Our target is the anti-sigma F factor antagonist of a Syntrophomonadaceae bacterium, from a protein family known for regulating sporulation. The site is a largely helical surface, and the binder is a nanobody. Everything we say about structure and binding is a computed prediction, and none of it comes from an assay.

Here is the target sequence: MHVEIEAIRDTLMARIKGEIDLATADELREIIDGRLKNKGYKAVILELSGVSFIDSSGLGFILGRYKKIKGQGGMMYIVGARPSVSRLLEVSGITKLIPVYASEHEVIQR

And here is the starting nanobody: QVQLVETGGGLVQPGGSLRLSCTASGFSVSDYWMTWYRQAPGKQRELVAVIDDEDGSANYTDSVRGRFTISRDNTKNMVYLQMNSLKPEDTAVYYCNVIGRDSWGQGTQVTVSS

A model of the two together, with the target as the first chain:
């Protein structure tokens, strides 16, 4: 599991590679929360094109970051989810709470 | 063995209220984001509400926001859905689940009819 964090003005981009599950969710949580604490971000983008698998713990990680950025008055976006992950987000109903796009270009070009 | 049992459904008039209960066993409801879904006749199952695994913060789909309240009792290992101002469109089988889990209980039928 790898994560690359990039700040673009008031947007935090998290590019995640590998699996988001019970074994990895705590580390991902700490990394992203540490960055959110340091700045007043208005948006978090989870870039998931490198993510092969998400379980219930991984969905909780996503929802927890959604809660945190919303608590700061910001928004969360998911971009680049593979078909299997996109289907899971749809079936779980997360797509009704968090916007999902094919690429970051649909979000950052604002 | 994870098991979720939904109760509290029934027949109610428009504008009425119901409280659904979800009894969990085999895990602690405090460890996961807990959810309510519903499935109306001829429709796909849809998310209604989520409650977090920490302080009980909740979120709702637009169709129920302001009318429904999800809550949890960690001591009893239960999750609830308080449904107020019920509409005929809320008629469905309601299911409780752990976020992302693809195994379902029998649900509890809610029928809103005049």

Numbering runs sequentially along each chain, with no antibody scheme. At the outset, the binder's Trp33 in CDR1 lies on the target's Gly60, Leu63 and Gly64. In CDR2, Asp52 and Asp55 form salt bridges with target Lys67, and in CDR3, Ile99 rests on target Leu59 and Leu63. From the framework, Tyr37 meets target Ser92, and Leu47 covers target Gly93 and Leu97. We compare each variant with its parent, the best design so far.

After N59T, in CDR2, the binder is predicted to hold the target more tightly than the parent does. Asparagine only grazes target Tyr66 and Leu97, whereas threonine packs against Leu97, probably because its methyl group suits a hydrophobic neighbor. Although binder Ser57 stops packing on target Lys67, we carry the mutation forward.

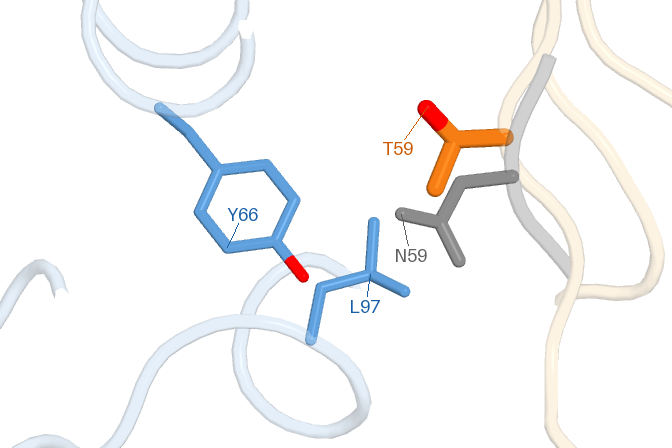
N59T beside target Tyr66 and Leu97, with the old side chain in gray, the new one in orange and target residues in blue. Each close-up shows one of several predicted models, with close polar atoms joined by dashes; the discussion ignores those that don't recur across predictions.

The binder with D52E should, by prediction, bind far less avidly than the parent. Aspartate pairs with target Lys67, but with glutamate no reliable complex emerges. Since the charge is unchanged, the extra length may be the trouble.

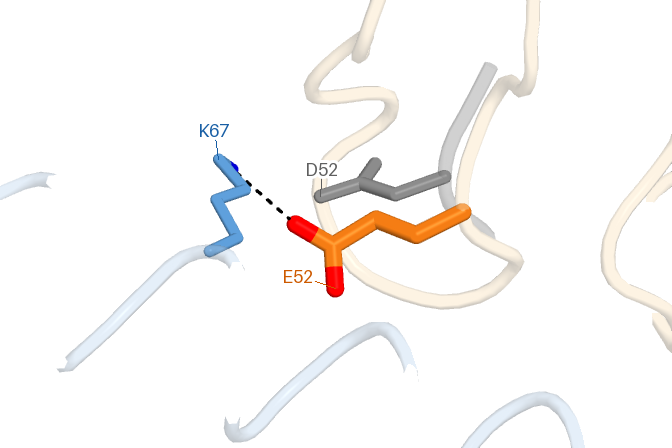
D52E with target Lys67.

The variant bearing T59A+I99F is expected to stick much worse than the parent, and its placement is uncertain. Alanine trims the side chain that touches target Leu97, while phenylalanine puts a ring where isoleucine fits against target Leu59, Leu63 and Ser92. Either could be responsible.

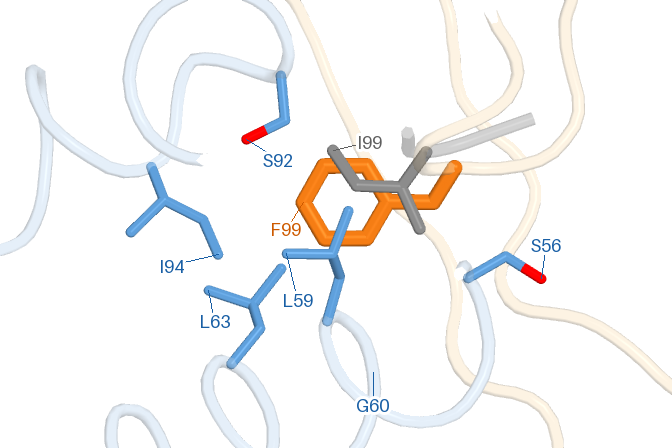
I99F amid target Ser56, Leu59, Gly60, Leu63, Ser92 and Ile94.

After D52Y, the modelled grip is looser than the parent's. The salt bridge to target Lys67 goes, and the nanobody sits differently, with the tyrosine against target Lys96. Perhaps the original arrangement has little room for a larger residue here.

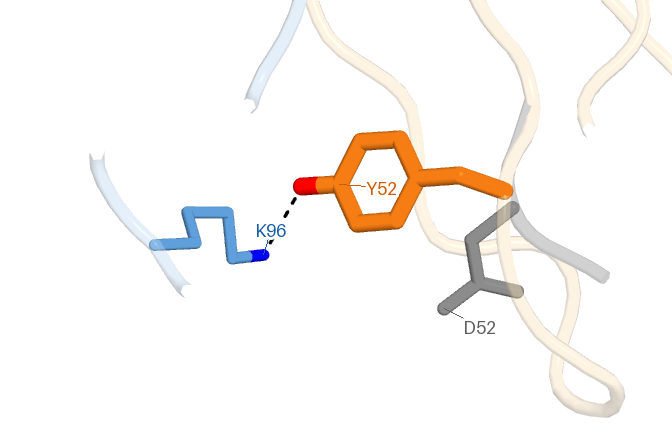
D52Y with target Lys96, the old binder laid onto the new pose.

With W33Y+D52S, we expect much more avid binding than the parent's. Tyr33 keeps tryptophan's hydrogen bond to the target's Gly60 backbone and adds one to the Gly64 backbone, still packing on Gly60 and Leu63. Glycines have no side chain, so a ring can come close to the helix.

Ser52 makes no lasting contact, and binder Asp55 and Ser57 lose their bonds to target Lys67. Meanwhile binder Glu54, in CDR2, packs on target Arg29 and forms a salt bridge with Arg65, despite the like charge of target Asp33 nearby. We cannot divide the credit between the mutations, and both go into the new parent.

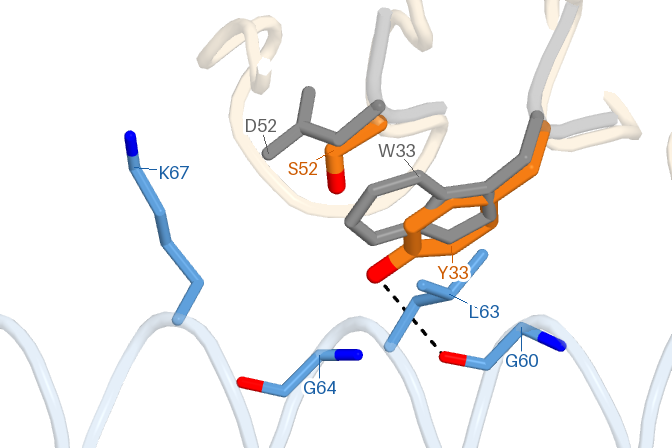
W33Y+D52S with target Gly60, Leu63, Gly64 and Lys67.

The binder bearing E54A is predicted to stick far worse than this parent. In the parent's model, glutamate bridges to target Arg29 as well as Arg65. Alanine can do neither, and no dependable pose is found, which suggests that this charge pairing anchors the loop.

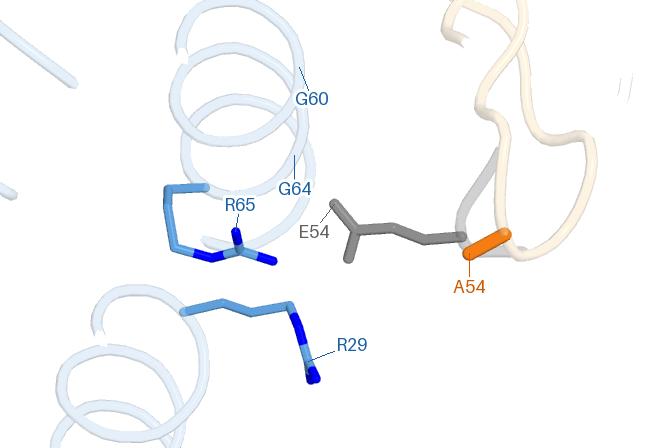
E54A near target Arg29, Gly60, Gly64 and Arg65.

After S57D, in CDR2, the computed hold is weaker than the parent's. Serine just brushes target Lys67, and aspartate packs against it without forming a salt bridge. An acid beside a lysine sounds attractive, and the contacts do not explain the loss.

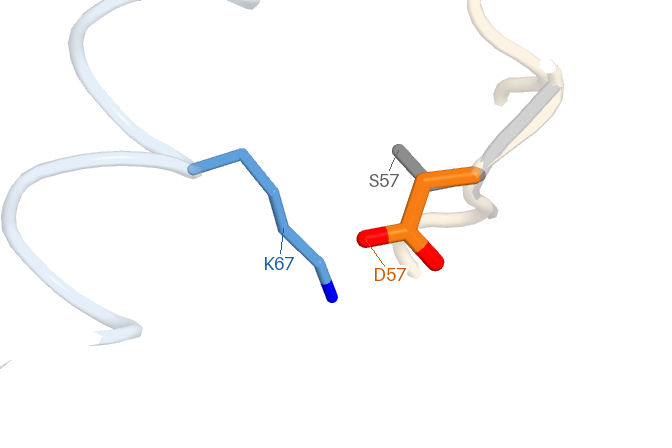
S57D beside target Lys67.

The binder with Y33S+A58I is expected to bind much less avidly than the parent. Serine hardly reaches target Gly60, giving up tyrosine's packing and hydrogen bonds. In CDR2, Ile58 keeps alanine's backbone hydrogen bond to target Lys67. Binder Val50 and Ile99 gain packing on target Leu63 and Ser56, respectively. The missing ring is the likelier cause, though this pair cannot prove it.

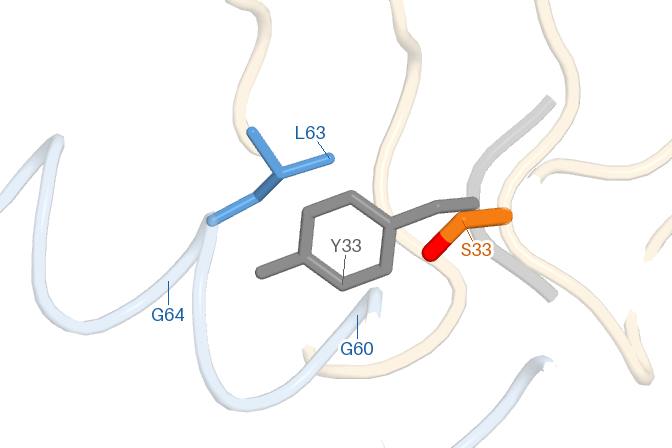
Y33S facing target Gly60, Leu63 and Gly64.

Bearing G100R, in CDR3, the nanobody is predicted to stick far worse than the parent, and it has no convincing placement. Glycine lightly touches target Ser56, Leu59 and Leu88. A long, charged side chain may be hard to accommodate beside those leucines, or the loop may need glycine's flexibility.

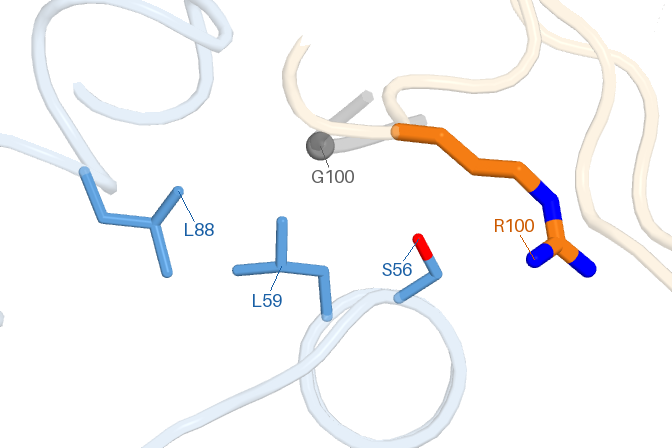
G100R near target Ser56, Leu59 and Leu88, the variant laid onto the earlier design's pose.

After I99Y, the predicted hold is much looser than the parent's. Tyrosine retains the backbone hydrogen bond to target Ser56 and the packing on Leu59 and Leu63, and also touches Ser92. Binder Val50 gains packing on target Leu63, but binder Tyr33 loses its hydrogen bond to target Gly64. We might infer that a ring here disturbs the neighboring fit, consistent with the earlier phenylalanine variant.

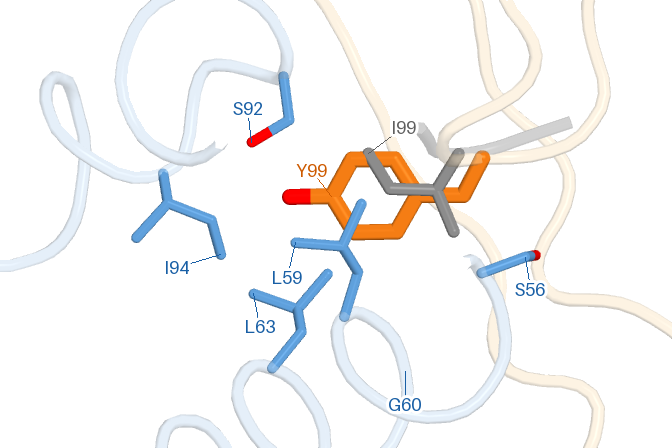
I99Y amid target Ser56, Leu59, Gly60, Leu63, Ser92 and Ile94.

With E54S, the modelled binding is far less avid than the parent's, and again the pose is unresolved. Serine is polar, but short and neutral, so it cannot replace glutamate's salt bridges to target Arg29 and Arg65. Polarity alone seems insufficient.

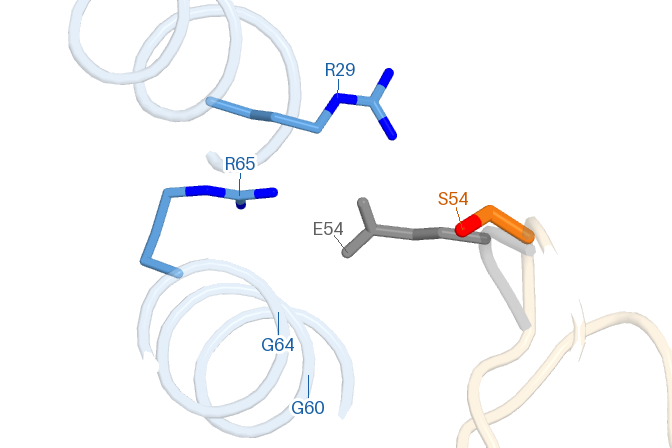
E54S near target Arg29, Gly60, Gly64 and Arg65.

The variant bearing V98Y, in CDR3, is predicted to stick better than the parent. Valine scarcely meets target Ser56, while the larger tyrosine packs on it, and binder Tyr33 now packs on target Gly64 too. The ring plausibly fills unused space, and this becomes our parent.

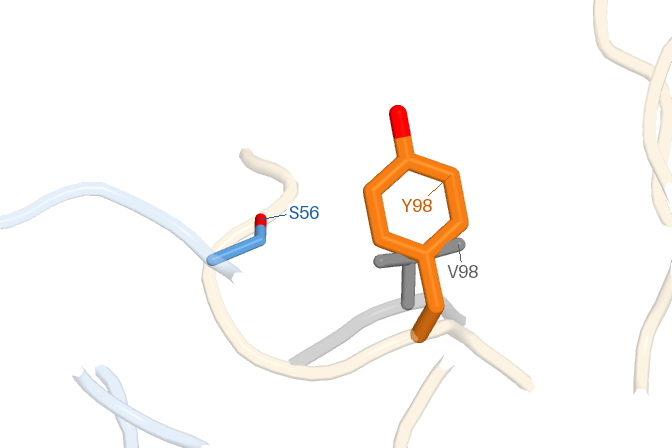
V98Y beside target Ser56.

After Y33L, we expect a far looser hold than the parent's, with no trustworthy complex. Leucine is hydrophobic, but it lacks both the flat face that lies on target Gly60, Leu63 and Gly64 and a group able to hydrogen-bond to the glycines. Both features probably matter.

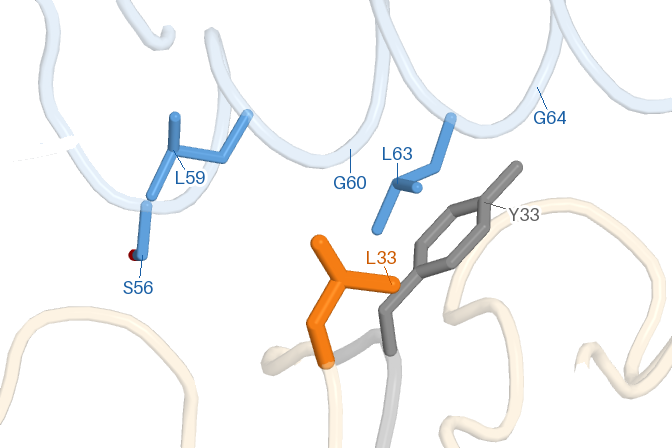
Y33L facing target Ser56, Leu59, Gly60, Leu63 and Gly64.

The binder with A58V should, in the prediction, bind about as avidly as the parent. Either residue hydrogen-bonds to target Lys67 through its own backbone, so the side chain seems to matter little. We keep alanine.

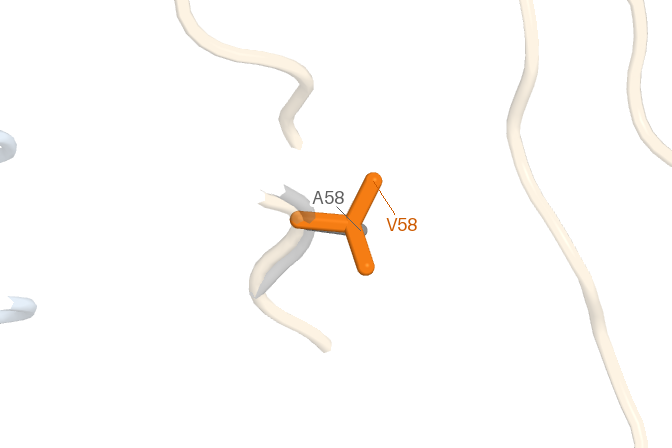
A58V, with no target residue close enough to be drawn.

Bearing V50D+S57G, both in CDR2, the binder is computed to stick much worse than the parent. Aspartate loses valine's light touch on target Leu63, while glycine, like serine, only skims target Lys67. Binder Tyr33 stops packing on target Gly64, Leu47 leaves target Leu97, and Ala58 loses its bond to Lys67. A charge near a leucine could unsettle the interface, but so could a more flexible loop.

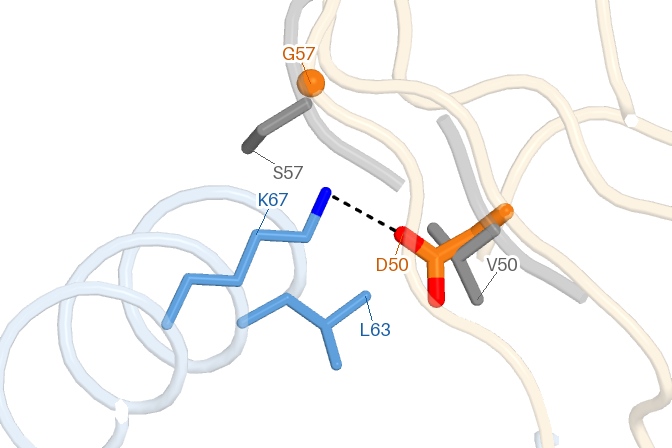
V50D+S57G with target Leu63 and Lys67.

After E54R, the predicted grip is far looser than the parent's. Arginine finds a salt bridge with target Asp26, but gives up those to Arg29 and Arg65 and lies against the like-charged Arg29. Binder Tyr33 also loses hold of target Gly64. Together with alanine and serine, this points to a need for negative charge here.

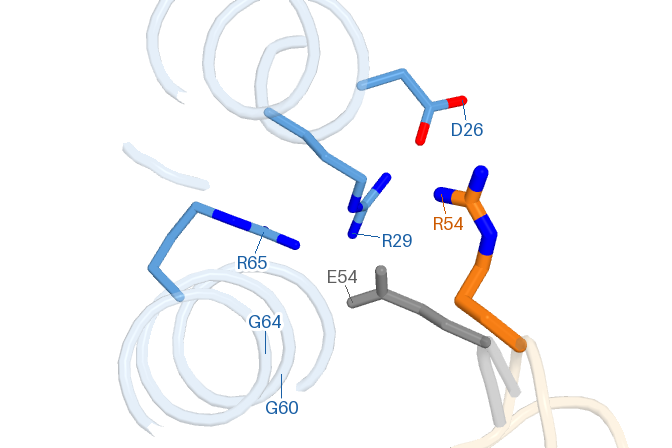
E54R among target Asp26, Arg29, Gly60, Gly64 and Arg65.

The binder with T59R+G100S is expected to bind much less avidly than the parent, and it cannot be placed with confidence. Arginine replaces a compact threonine packed on target Tyr66 and Leu97, and serine adds a side chain where glycine skirts target Ser56 and Leu59. Either could crowd the interface.

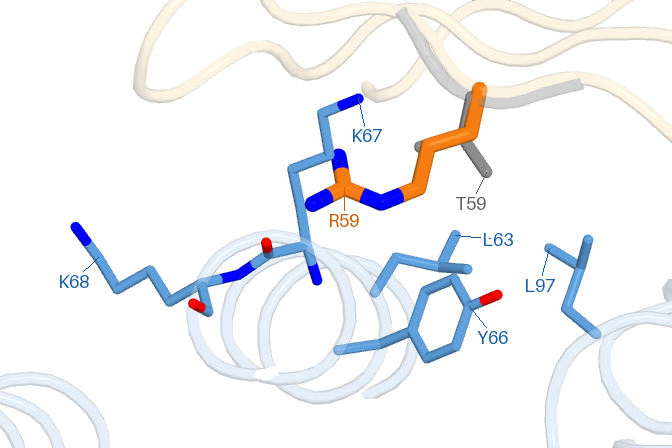
T59R near target Leu63, Tyr66, Lys67, Lys68 and Leu97, the variant laid onto the earlier design's pose.

The best design overall carries W33Y+D52S+N59T+V98Y. It is predicted to bind far better than the starting nanobody, and its interface is modelled with confidence.

Here is its sequence: QVQLVETGGGLVQPGGSLRLSCTASGFSVSDYYMTWYRQAPGKQRELVAVISDEDGSATYTDSVRGRFTISRDNTKNMVYLQMNSLKPEDTAVYYCNYIGRDSWGQGTQVTVSS

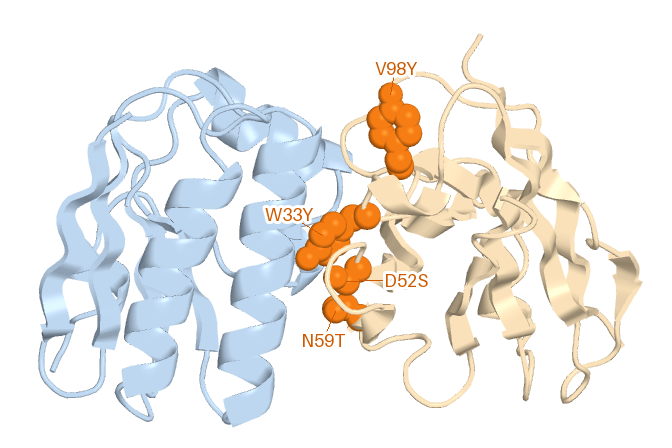
The whole final complex, with the target in pale blue, the binder in pale orange and the side chains that differ from the start as orange spheres.

So what does this target want? The predictions favor an aromatic, hydrogen-bonding residue at binder position 33, with tyrosine lying on target Gly60, Leu63 and Gly64, and glutamate at 54 facing target Arg29 and Arg65. They favor compact threonine at 59 against target Tyr66 and Leu97, and isoleucine at 99 on target Leu59 and Leu63. Tyrosine suits position 98, where it joins binder Tyr32 on target Ser56. Framework Tyr37 and Leu47 complete the interface around target Ser92, Gly93 and Leu97, though neither is varied here. Position 58 works through its backbone and accepts alanine or valine.

The predictions argue against dropping the ring at 33, removing or reversing the charge at 54, and putting a ring at 99. They also favor keeping 52 small and leaving glycine at 100. Adding an acid at 57 or a longer one at 52 to court target Lys67 brings no predicted benefit, and the best design meets that lysine through a backbone hydrogen bond instead.